The target is molybdopterin molybdenumtransferase MoeA from a Planctomycetales bacterium, possibly just one domain of it.

Target sequence: MTHDQAKRLFRKAVECLVDEGGPVKERLLIAYASQLSRIAPSELPPKMVSGFDGFQVKLGQDEVVGDRGNAAAEIAKMSDAEASDIARAVFAMFCDLHDIE

Starting minibinder: SFVVLRLTQEREGGVLRTTVRMVDEANPDPANAVEATEEIPLAALEAEEEEDDEGGRRAHARAIRRAMDRARRLLERRQ

Backbone model:
């Protein structure tokens, strides 16, 4: 199973998170809204699905495409430290998907 | 610093429309929020995807960043 689309979307999400400039909460929202929200759980290896699903429940994925109001509200409530922890979790999932140590 | 209160991306009328609503934490009353919108023709989005794998995959993020930058500039001009 190749998982090519999920790999590309996670790569782009990580790029959003590591770009210079901007607060971490803004970078996390860009990464989620533009990339991570587009990943269907069926595109992931089975071992990653439960962790990714927990991430999406926290940010309140909106089944109506295009409205990320809940994700923006949840991220706005976070401290920078909390957002950094989530960014680290996204990076860990990226590494698992790409087999990077 | 500035906080995003709402972000939407919608595909309508052949465009991708990205809207950001933002407020300055120093003046956090929602009445002080600004709103900025960026539109990208869907045909242009598809052309970027064909020209550059990296650039094409970043088009959604770029739209969001542009909308955020515009909203930030609006808030900064009120100072």
């Amino acid at each position: 199973m190749t998982h090519d689309q999920a790999k590309r979307l996670f790569r782009k999400a990580v790029e959003c998170l590591v770009d210079e400039g901007g607060p971490v909460k803004e970078r996390l929202l860009i990464a989620y809204a533009s990339q991570l929200s587009r990943i269907a759980p069926s595109e992931l290896p089975p071992k990653m699905v439960s962790g990714f699903d927990g991430f999406q429940v926290k940010l309140g994925q909106d089944e109506v495409v295009g409205d990320r109001g809940n994700a923006a509200a949840e991220i706005a409530k976070m401290s920078d430290a909390e957002a950094s922890d989530i960014a680290r979790a996204v990076f860990a999932m990226f590494c698992d998907l790409h087999d990077i140590e | 610093s500035f906080v995003v209160l709402r972000l939407t991306q919608e595909r309508e009328g052949g465009v991708l429309r990205t809207t950001v609503r933002m407020v300055d934490e120093a003046n956090p009353d929602p009445a002080n929020a600004v709103e900025a919108t960026e539109e990208i023709p869907l045909a242009a989005l598809e052309a970027e995807e064909e020209e550059d794998d990296e650039g094409g995959r970043r088009a959604h993020a770029r739209a969001i960043r542009r909308a955020m930058d515009r909203a930030r500039r609006l808030l900064e001009r009120r100072q």

The structures here are computed rather than measured, as is every verdict on whether a change strengthens, weakens or preserves binding.

What does p.Arg58Phe do in a loop of the binder? It is predicted to stabilize the complex greatly. Arg58 forms a salt bridge with the target's Glu15, but also brings a positive charge close to its Lys12. Phenylalanine lies against both residues without that charge. Relieving the repulsion probably outweighs losing this bridge and those from the binder's Glu54 to the target's Arg11 and Lys12. This mutant becomes the parent sequence.

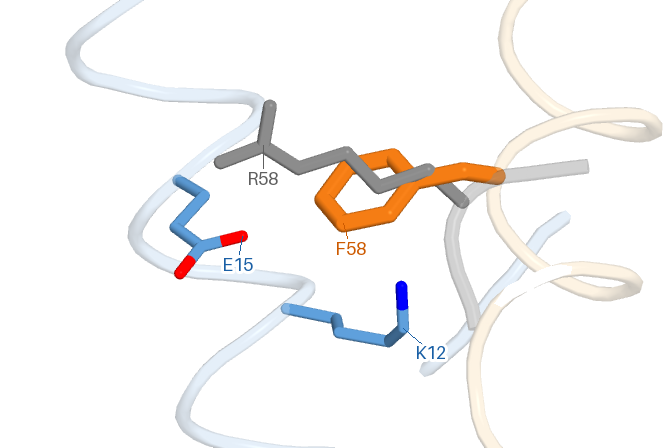
The p.Arg58Phe change beside target Lys12 and Glu15, with the old side chain gray, the new one orange and target residues blue. Each close-up shows one of several predicted models, with close polar atoms joined by dashes; the discussion ignores those that don't recur across predictions.

How do p.Glu54Asp, p.Arg57His and p.Met68Leu fare together? Predicted affinity falls sharply, so the parent sequence stays. In the loop, Asp54 remains peripheral, while His57 gives up arginine's packing and its backbone hydrogen bond to the target's Gln35. On the binder's second helix, Met68 spans target Glu26, Leu29 and Ile30, but the shorter leucine reaches only Ile30. Either loss could matter.

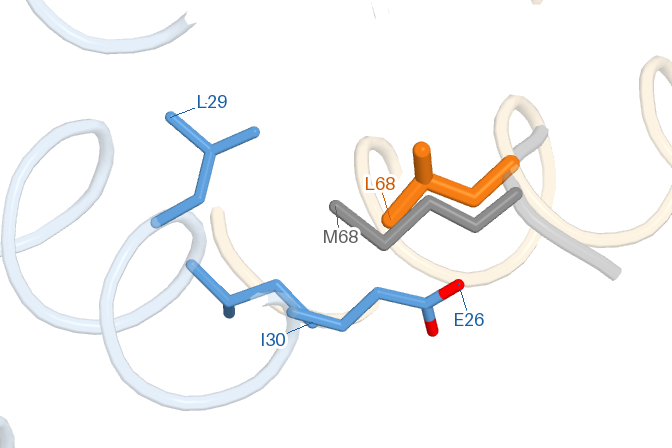
The p.Met68Leu change with target Glu26, Leu29 and Ile30.

What about p.Val4Ile, in the binder's first strand? This mutant is predicted to bind far worse and is dropped. Both side chains meet the target's Leu29, but the contacts from binder Val3, Ile64 and Met68 to target Ala76, Ile30 and Leu29, respectively, disappear. Ile64 settles against target Ala33 and Ser34 instead, suggesting that the extra carbon shifts how the binder sits.

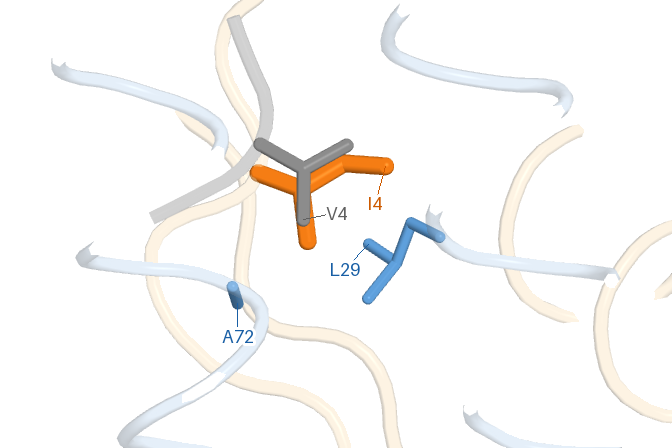
The p.Val4Ile change with target Leu29 and Ala72.

Does p.Thr8Lys, further along that strand, make a difference? It is predicted to be harmless, and the parent sequence is unchanged. Lysine rests against the target's Asp67 just as threonine does, and no salt bridge forms despite the opposite charges.

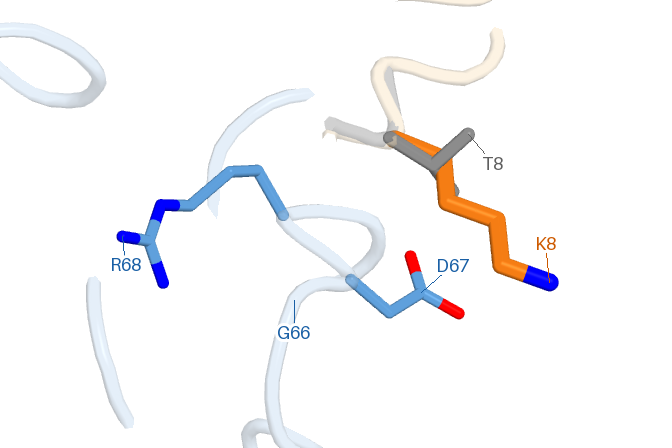
The p.Thr8Lys change with target Gly66, Asp67 and Arg68.

What comes of p.Leu7His, p.Asp53Trp and p.Ala61Leu? The combination is predicted to be very harmful and is discarded. It cannot be placed reliably on the target, so its contacts are unknown. In the parent sequence, the strand residue Leu7 lies against target Leu29 and Arg68, while Asp53 in the loop and Ala61 in the second helix only graze the target. Added polarity at position 7 or added bulk at the other sites might be responsible.

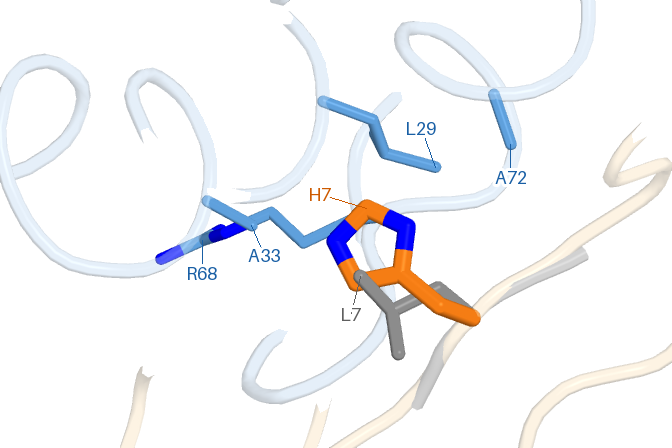
The p.Leu7His change, with the mutant laid onto the parent's pose, near target Leu29, Ala33, Arg68 and Ala72.

And p.Glu54Arg with p.His60Ile and p.Arg72Tyr? This mutant is expected to be a much weaker binder and is set aside. Again, no trustworthy pose emerges. On the binder's second helix, His60 normally meets the target's Ser34, and Arg72 makes a salt bridge with its Glu26 that tyrosine cannot reproduce. Arg54 also adds positive charge where glutamate brushes the target's Lys12.

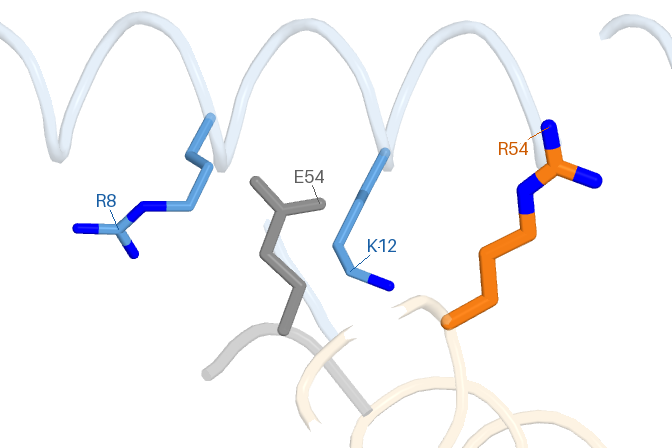
The p.Glu54Arg change, with the mutant laid onto the parent's pose, near target Arg8 and Lys12.

How does p.Glu54Arg behave alongside p.Leu7Phe and p.His60Phe? The trio is predicted to destabilize the complex severely, leaving the parent sequence in place. Both rings keep the old contacts, with Phe7 adding the target's Ala33 and Phe60 its Arg38, while Arg54 makes no lasting contact. These contacts do not explain the decline. The charge reversal shared with the previous mutant is a suspect, but is never tested alone.

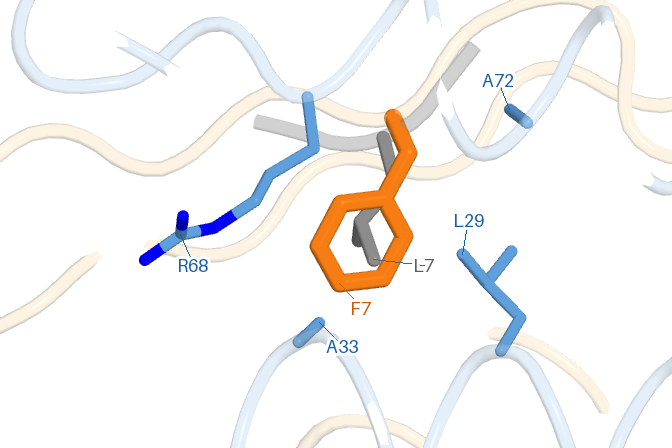
The p.Leu7Phe change with target Leu29, Ala33, Arg68 and Ala72.

What happens with p.Glu10Lys, p.Glu49Asp and p.Ala59Leu? Predicted affinity rises, and this mutant becomes the parent sequence. Lys10 in the first strand and Leu59 in the second helix stay off the target. In the first helix, Asp49 forms a salt bridge with the target's Arg38 that glutamate did not. Binder Glu48 also pairs with target Lys12, and binder Phe58 and Ile64 gain target Cys16 and Ala33, respectively. Better charge pairing is a plausible cause, though no single change can take the credit.

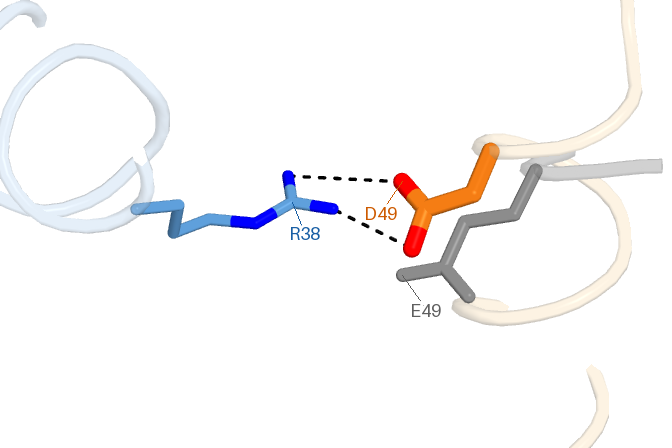
The p.Glu49Asp change near target Arg38, with the old binder laid onto the new pose.

Does p.Glu25Ala matter? Predicted affinity holds steady, and the change is not kept. Neither side chain at this binder loop position engages the target.

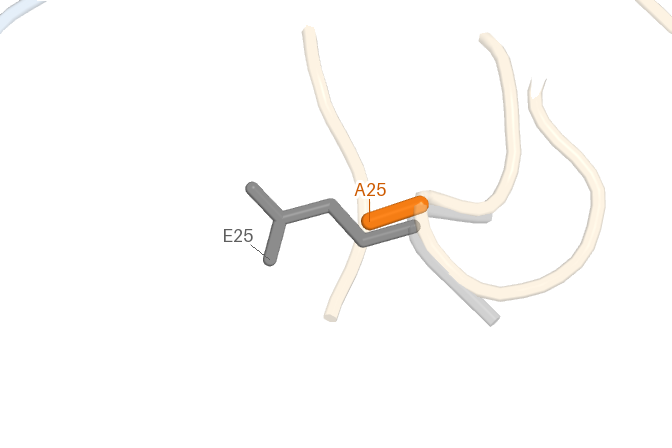
The p.Glu25Ala change, with no target residue close enough to draw.

What is the effect of p.Leu5Val, p.His60Thr and p.Ala61Asn? The mutant is predicted to bind worse, so the parent sequence stands. Val5, like leucine, only skims the target. Asn61 gains packing with target Ile30 and a hydrogen bond to Ser34, but Thr60 hardly reaches Ser34. The recently gained contacts of binder Glu48, Phe58 and Ile64 also vanish, which may cost more than the new bond provides.

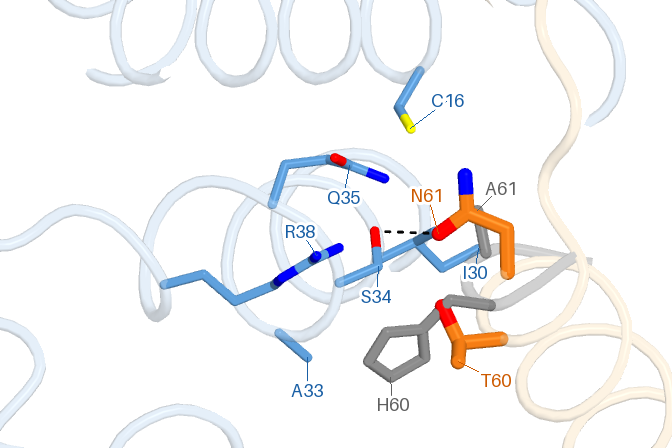
The p.Ala61Asn and p.His60Thr changes with target Cys16, Ile30, Ala33, Ser34, Gln35 and Arg38.

What does p.Phe2His do at the start of the first strand? It is predicted to be very harmful and is not adopted. Phe2 only brushes the target's Glu26, but with histidine there, binder Val3 and Val4 lose hold of target Ala76 and Leu29. The more hydrophobic ring may help keep this end of the strand in position.

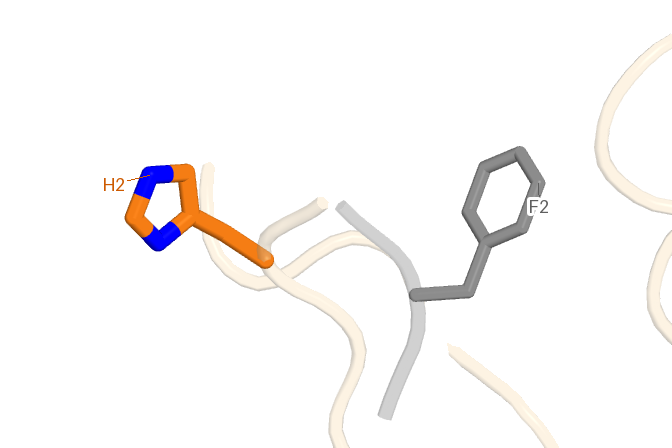
The p.Phe2His change, with the old binder laid onto the new pose and no target residue close enough to draw.

How does p.Val4Ile fare with p.Glu48Gln and p.Glu51Gln? Predicted affinity drops steeply, and the parent sequence is retained. Ile4 still meets target Leu29, and binder Val3 again loses target Ala76. Neutralizing the first-helix glutamates removes Glu48's bridge to target Lys12 and Glu51's faint contact with target Arg8. Since p.Val4Ile alone already produces a large predicted loss, their share is unclear.

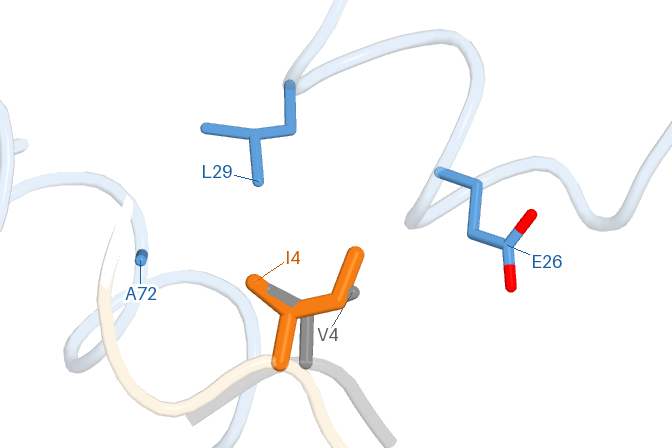
The p.Val4Ile change with target Glu26, Leu29 and Ala72.

What follows from p.Leu5Ile, p.Thr18Ile and p.Leu74Glu? This mutant is expected to be a stronger binder and takes over as the parent sequence. Ile5 grazes target Ala72 and Ala73 just as leucine does, while positions 18, in the second strand, and 74, in the second helix, stay clear of the target. The contacts offer no explanation, though an effect on the binder's own fold is possible.

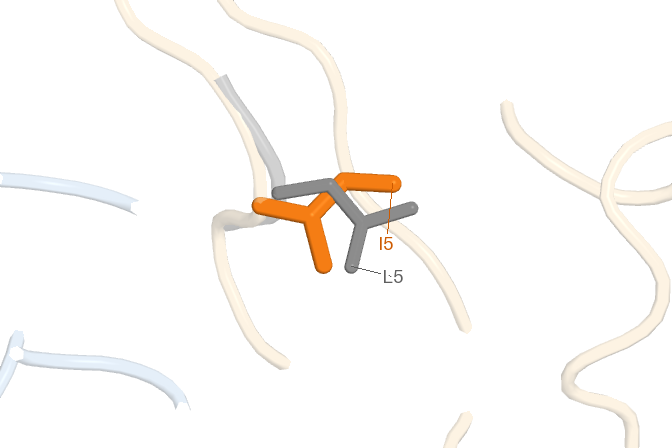
The p.Leu5Ile change, with no target residue close enough to draw.

What happens with p.Leu7Ala? The mutant is predicted to bind about as well as the parent sequence, which stays. Leucine's packing against target Leu29 gives way to light contacts with Leu29, Gly69 and Ala72, so a large side chain seems unnecessary here.

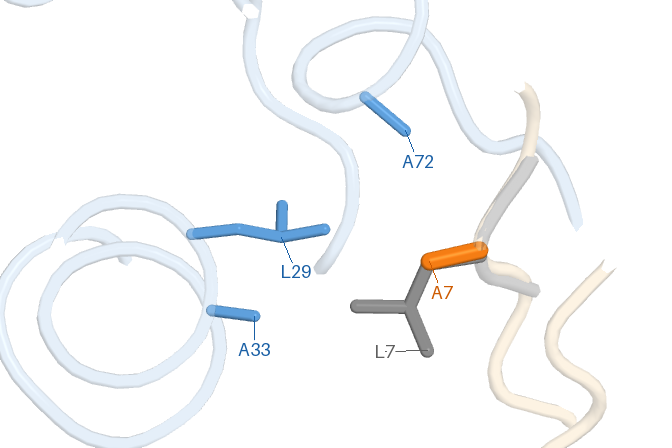
The p.Leu7Ala change with target Leu29, Ala33 and Ala72.

What about p.Val4Asn, p.Ile5Met and p.Arg72His together? They are predicted to destabilize the complex greatly and are not carried forward. Polar Asn4 leaves the target's hydrophobic Leu29, and binder Val3 loses target Ala76. Met5 now lies against target Glu26, while His72 offers that residue a hydrogen bond in place of a salt bridge. Both hydrophobic packing and charge pairing appear to suffer.

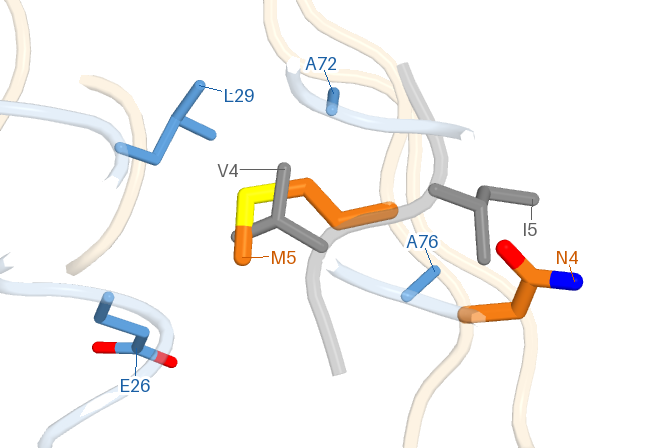
The p.Ile5Met and p.Val4Asn changes with target Glu26, Leu29, Ala72 and Ala76.

How do p.Val3Ala, p.Phe58Leu and p.Ala61Gly play out? Together they are predicted to be harmless, and the parent sequence remains. Ala3 no longer reaches target Ala76, Leu58 keeps target Lys12 and Glu15 but loses Cys16, and Gly61 stays marginal. A new salt bridge from binder Asp49 to target Arg8 may compensate. Losing the Ala76 contact therefore need not be costly in itself.

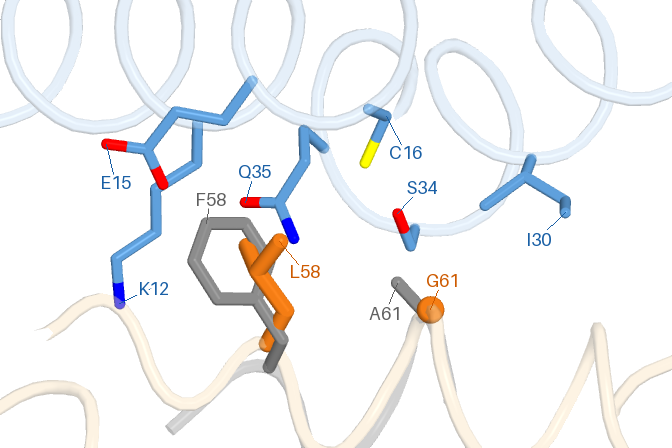
The p.Phe58Leu and p.Ala61Gly changes with target Lys12, Glu15, Cys16, Ile30, Ser34 and Gln35.

What does p.Phe58Gln do? Predicted affinity is essentially unchanged, so phenylalanine stays. Glutamine lies against target Lys12 and hydrogen-bonds to its backbone, as well as to Glu15 and Gln35. Binder Glu48 loses its bridge to Lys12, while binder Arg6 gains one to target Asp67. Phenylalanine, leucine and glutamine are all uncharged, supporting the idea that arginine's charge was the liability.

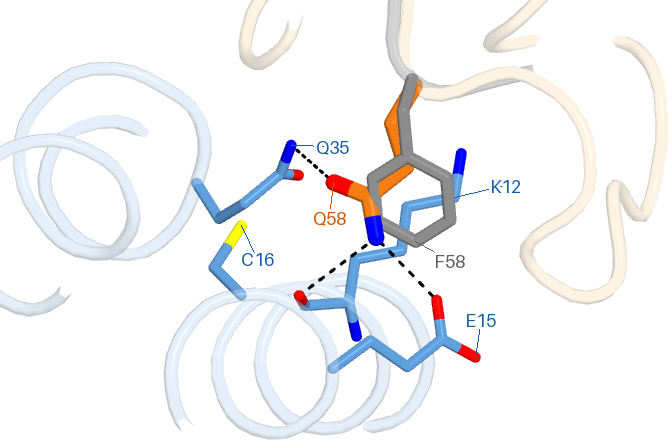
The p.Phe58Gln change with target Lys12, Glu15, Cys16 and Gln35.

Does p.Arg6Val alter anything? It is predicted to leave the complex about as stable as before and is not kept. Both side chains at this strand position merely graze the target's Ala72.

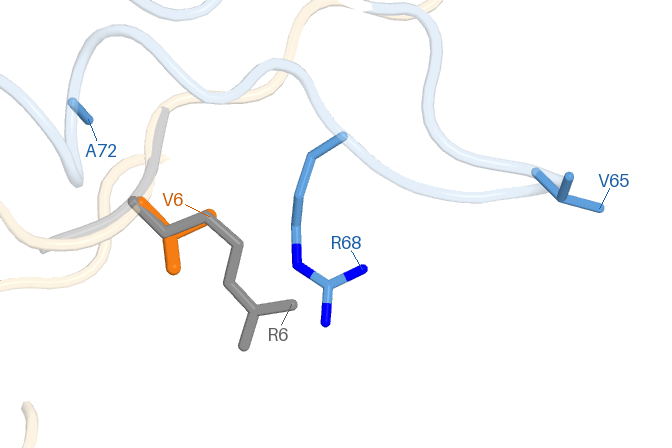
The p.Arg6Val change with target Val65, Arg68 and Ala72.

What results from p.Glu48Trp, p.Asp53Glu and p.Ile64Asn? The mutant is predicted to bind worse, and the parent sequence is kept. Trp48 forfeits the bridge to target Lys12, and position 53 stays off the target. Ile64 covers target Ile30, Ala33 and Ser34, whereas polar asparagine keeps only Ile30. Either loss could account for the result.

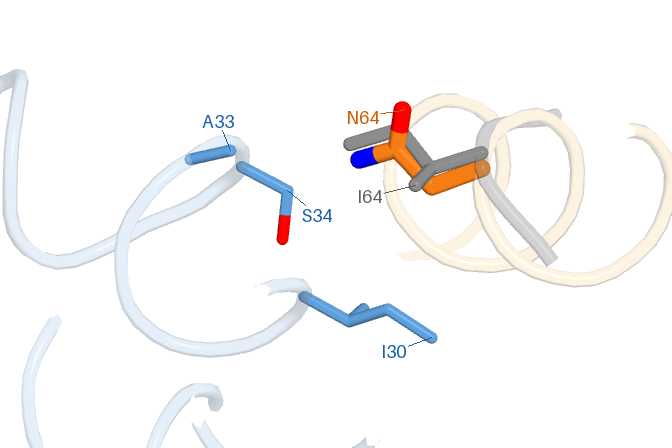
The p.Ile64Asn change with target Ile30, Ala33 and Ser34.

The best design overall carries p.Leu5Ile, p.Glu10Lys, p.Thr18Ile, p.Glu49Asp, p.Arg58Phe, p.Ala59Leu and p.Leu74Glu, and is predicted to bind far better than the starting minibinder.

Final sequence: SFVVIRLTQKREGGVLRITVRMVDEANPDPANAVEATEEIPLAALEAEDEEDDEGGRFLHARAIRRAMDRARRELERRQ

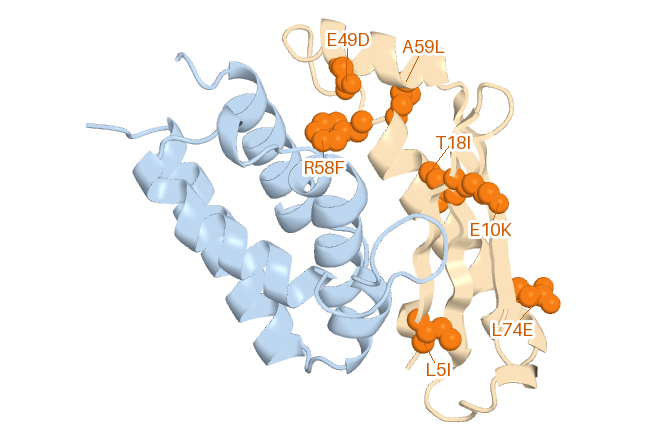
The whole final complex, with the target pale blue, the binder pale orange and side chains that differ from the start as orange spheres.

The predictions favor hydrophobic cover for the target's helical patch of Leu29, Ile30 and Ala33, supplied by binder Val4, Ile64 and Met68, with His60 against target Ser34. Position 4 appears to need valine's compact size, and Phe2 is worth keeping despite its faint contact. Binder positions 6, 7 and 8 each tolerate the single change tested.

Around that patch, the favored design matches charges: binder Glu48 and Asp49 pair with target Lys12 and Arg38, and binder Arg65 and Arg72 with target Asp19 and Glu26. Position 58 is best left uncharged, whether aromatic, aliphatic or polar. The clearest things to avoid are arginine at 58, isoleucine at 4 and histidine at 2. The predictions also lean against arginine at 54, polar residues at 4 and 64, and giving up Met68 or Arg72, although those changes are only tested in combination.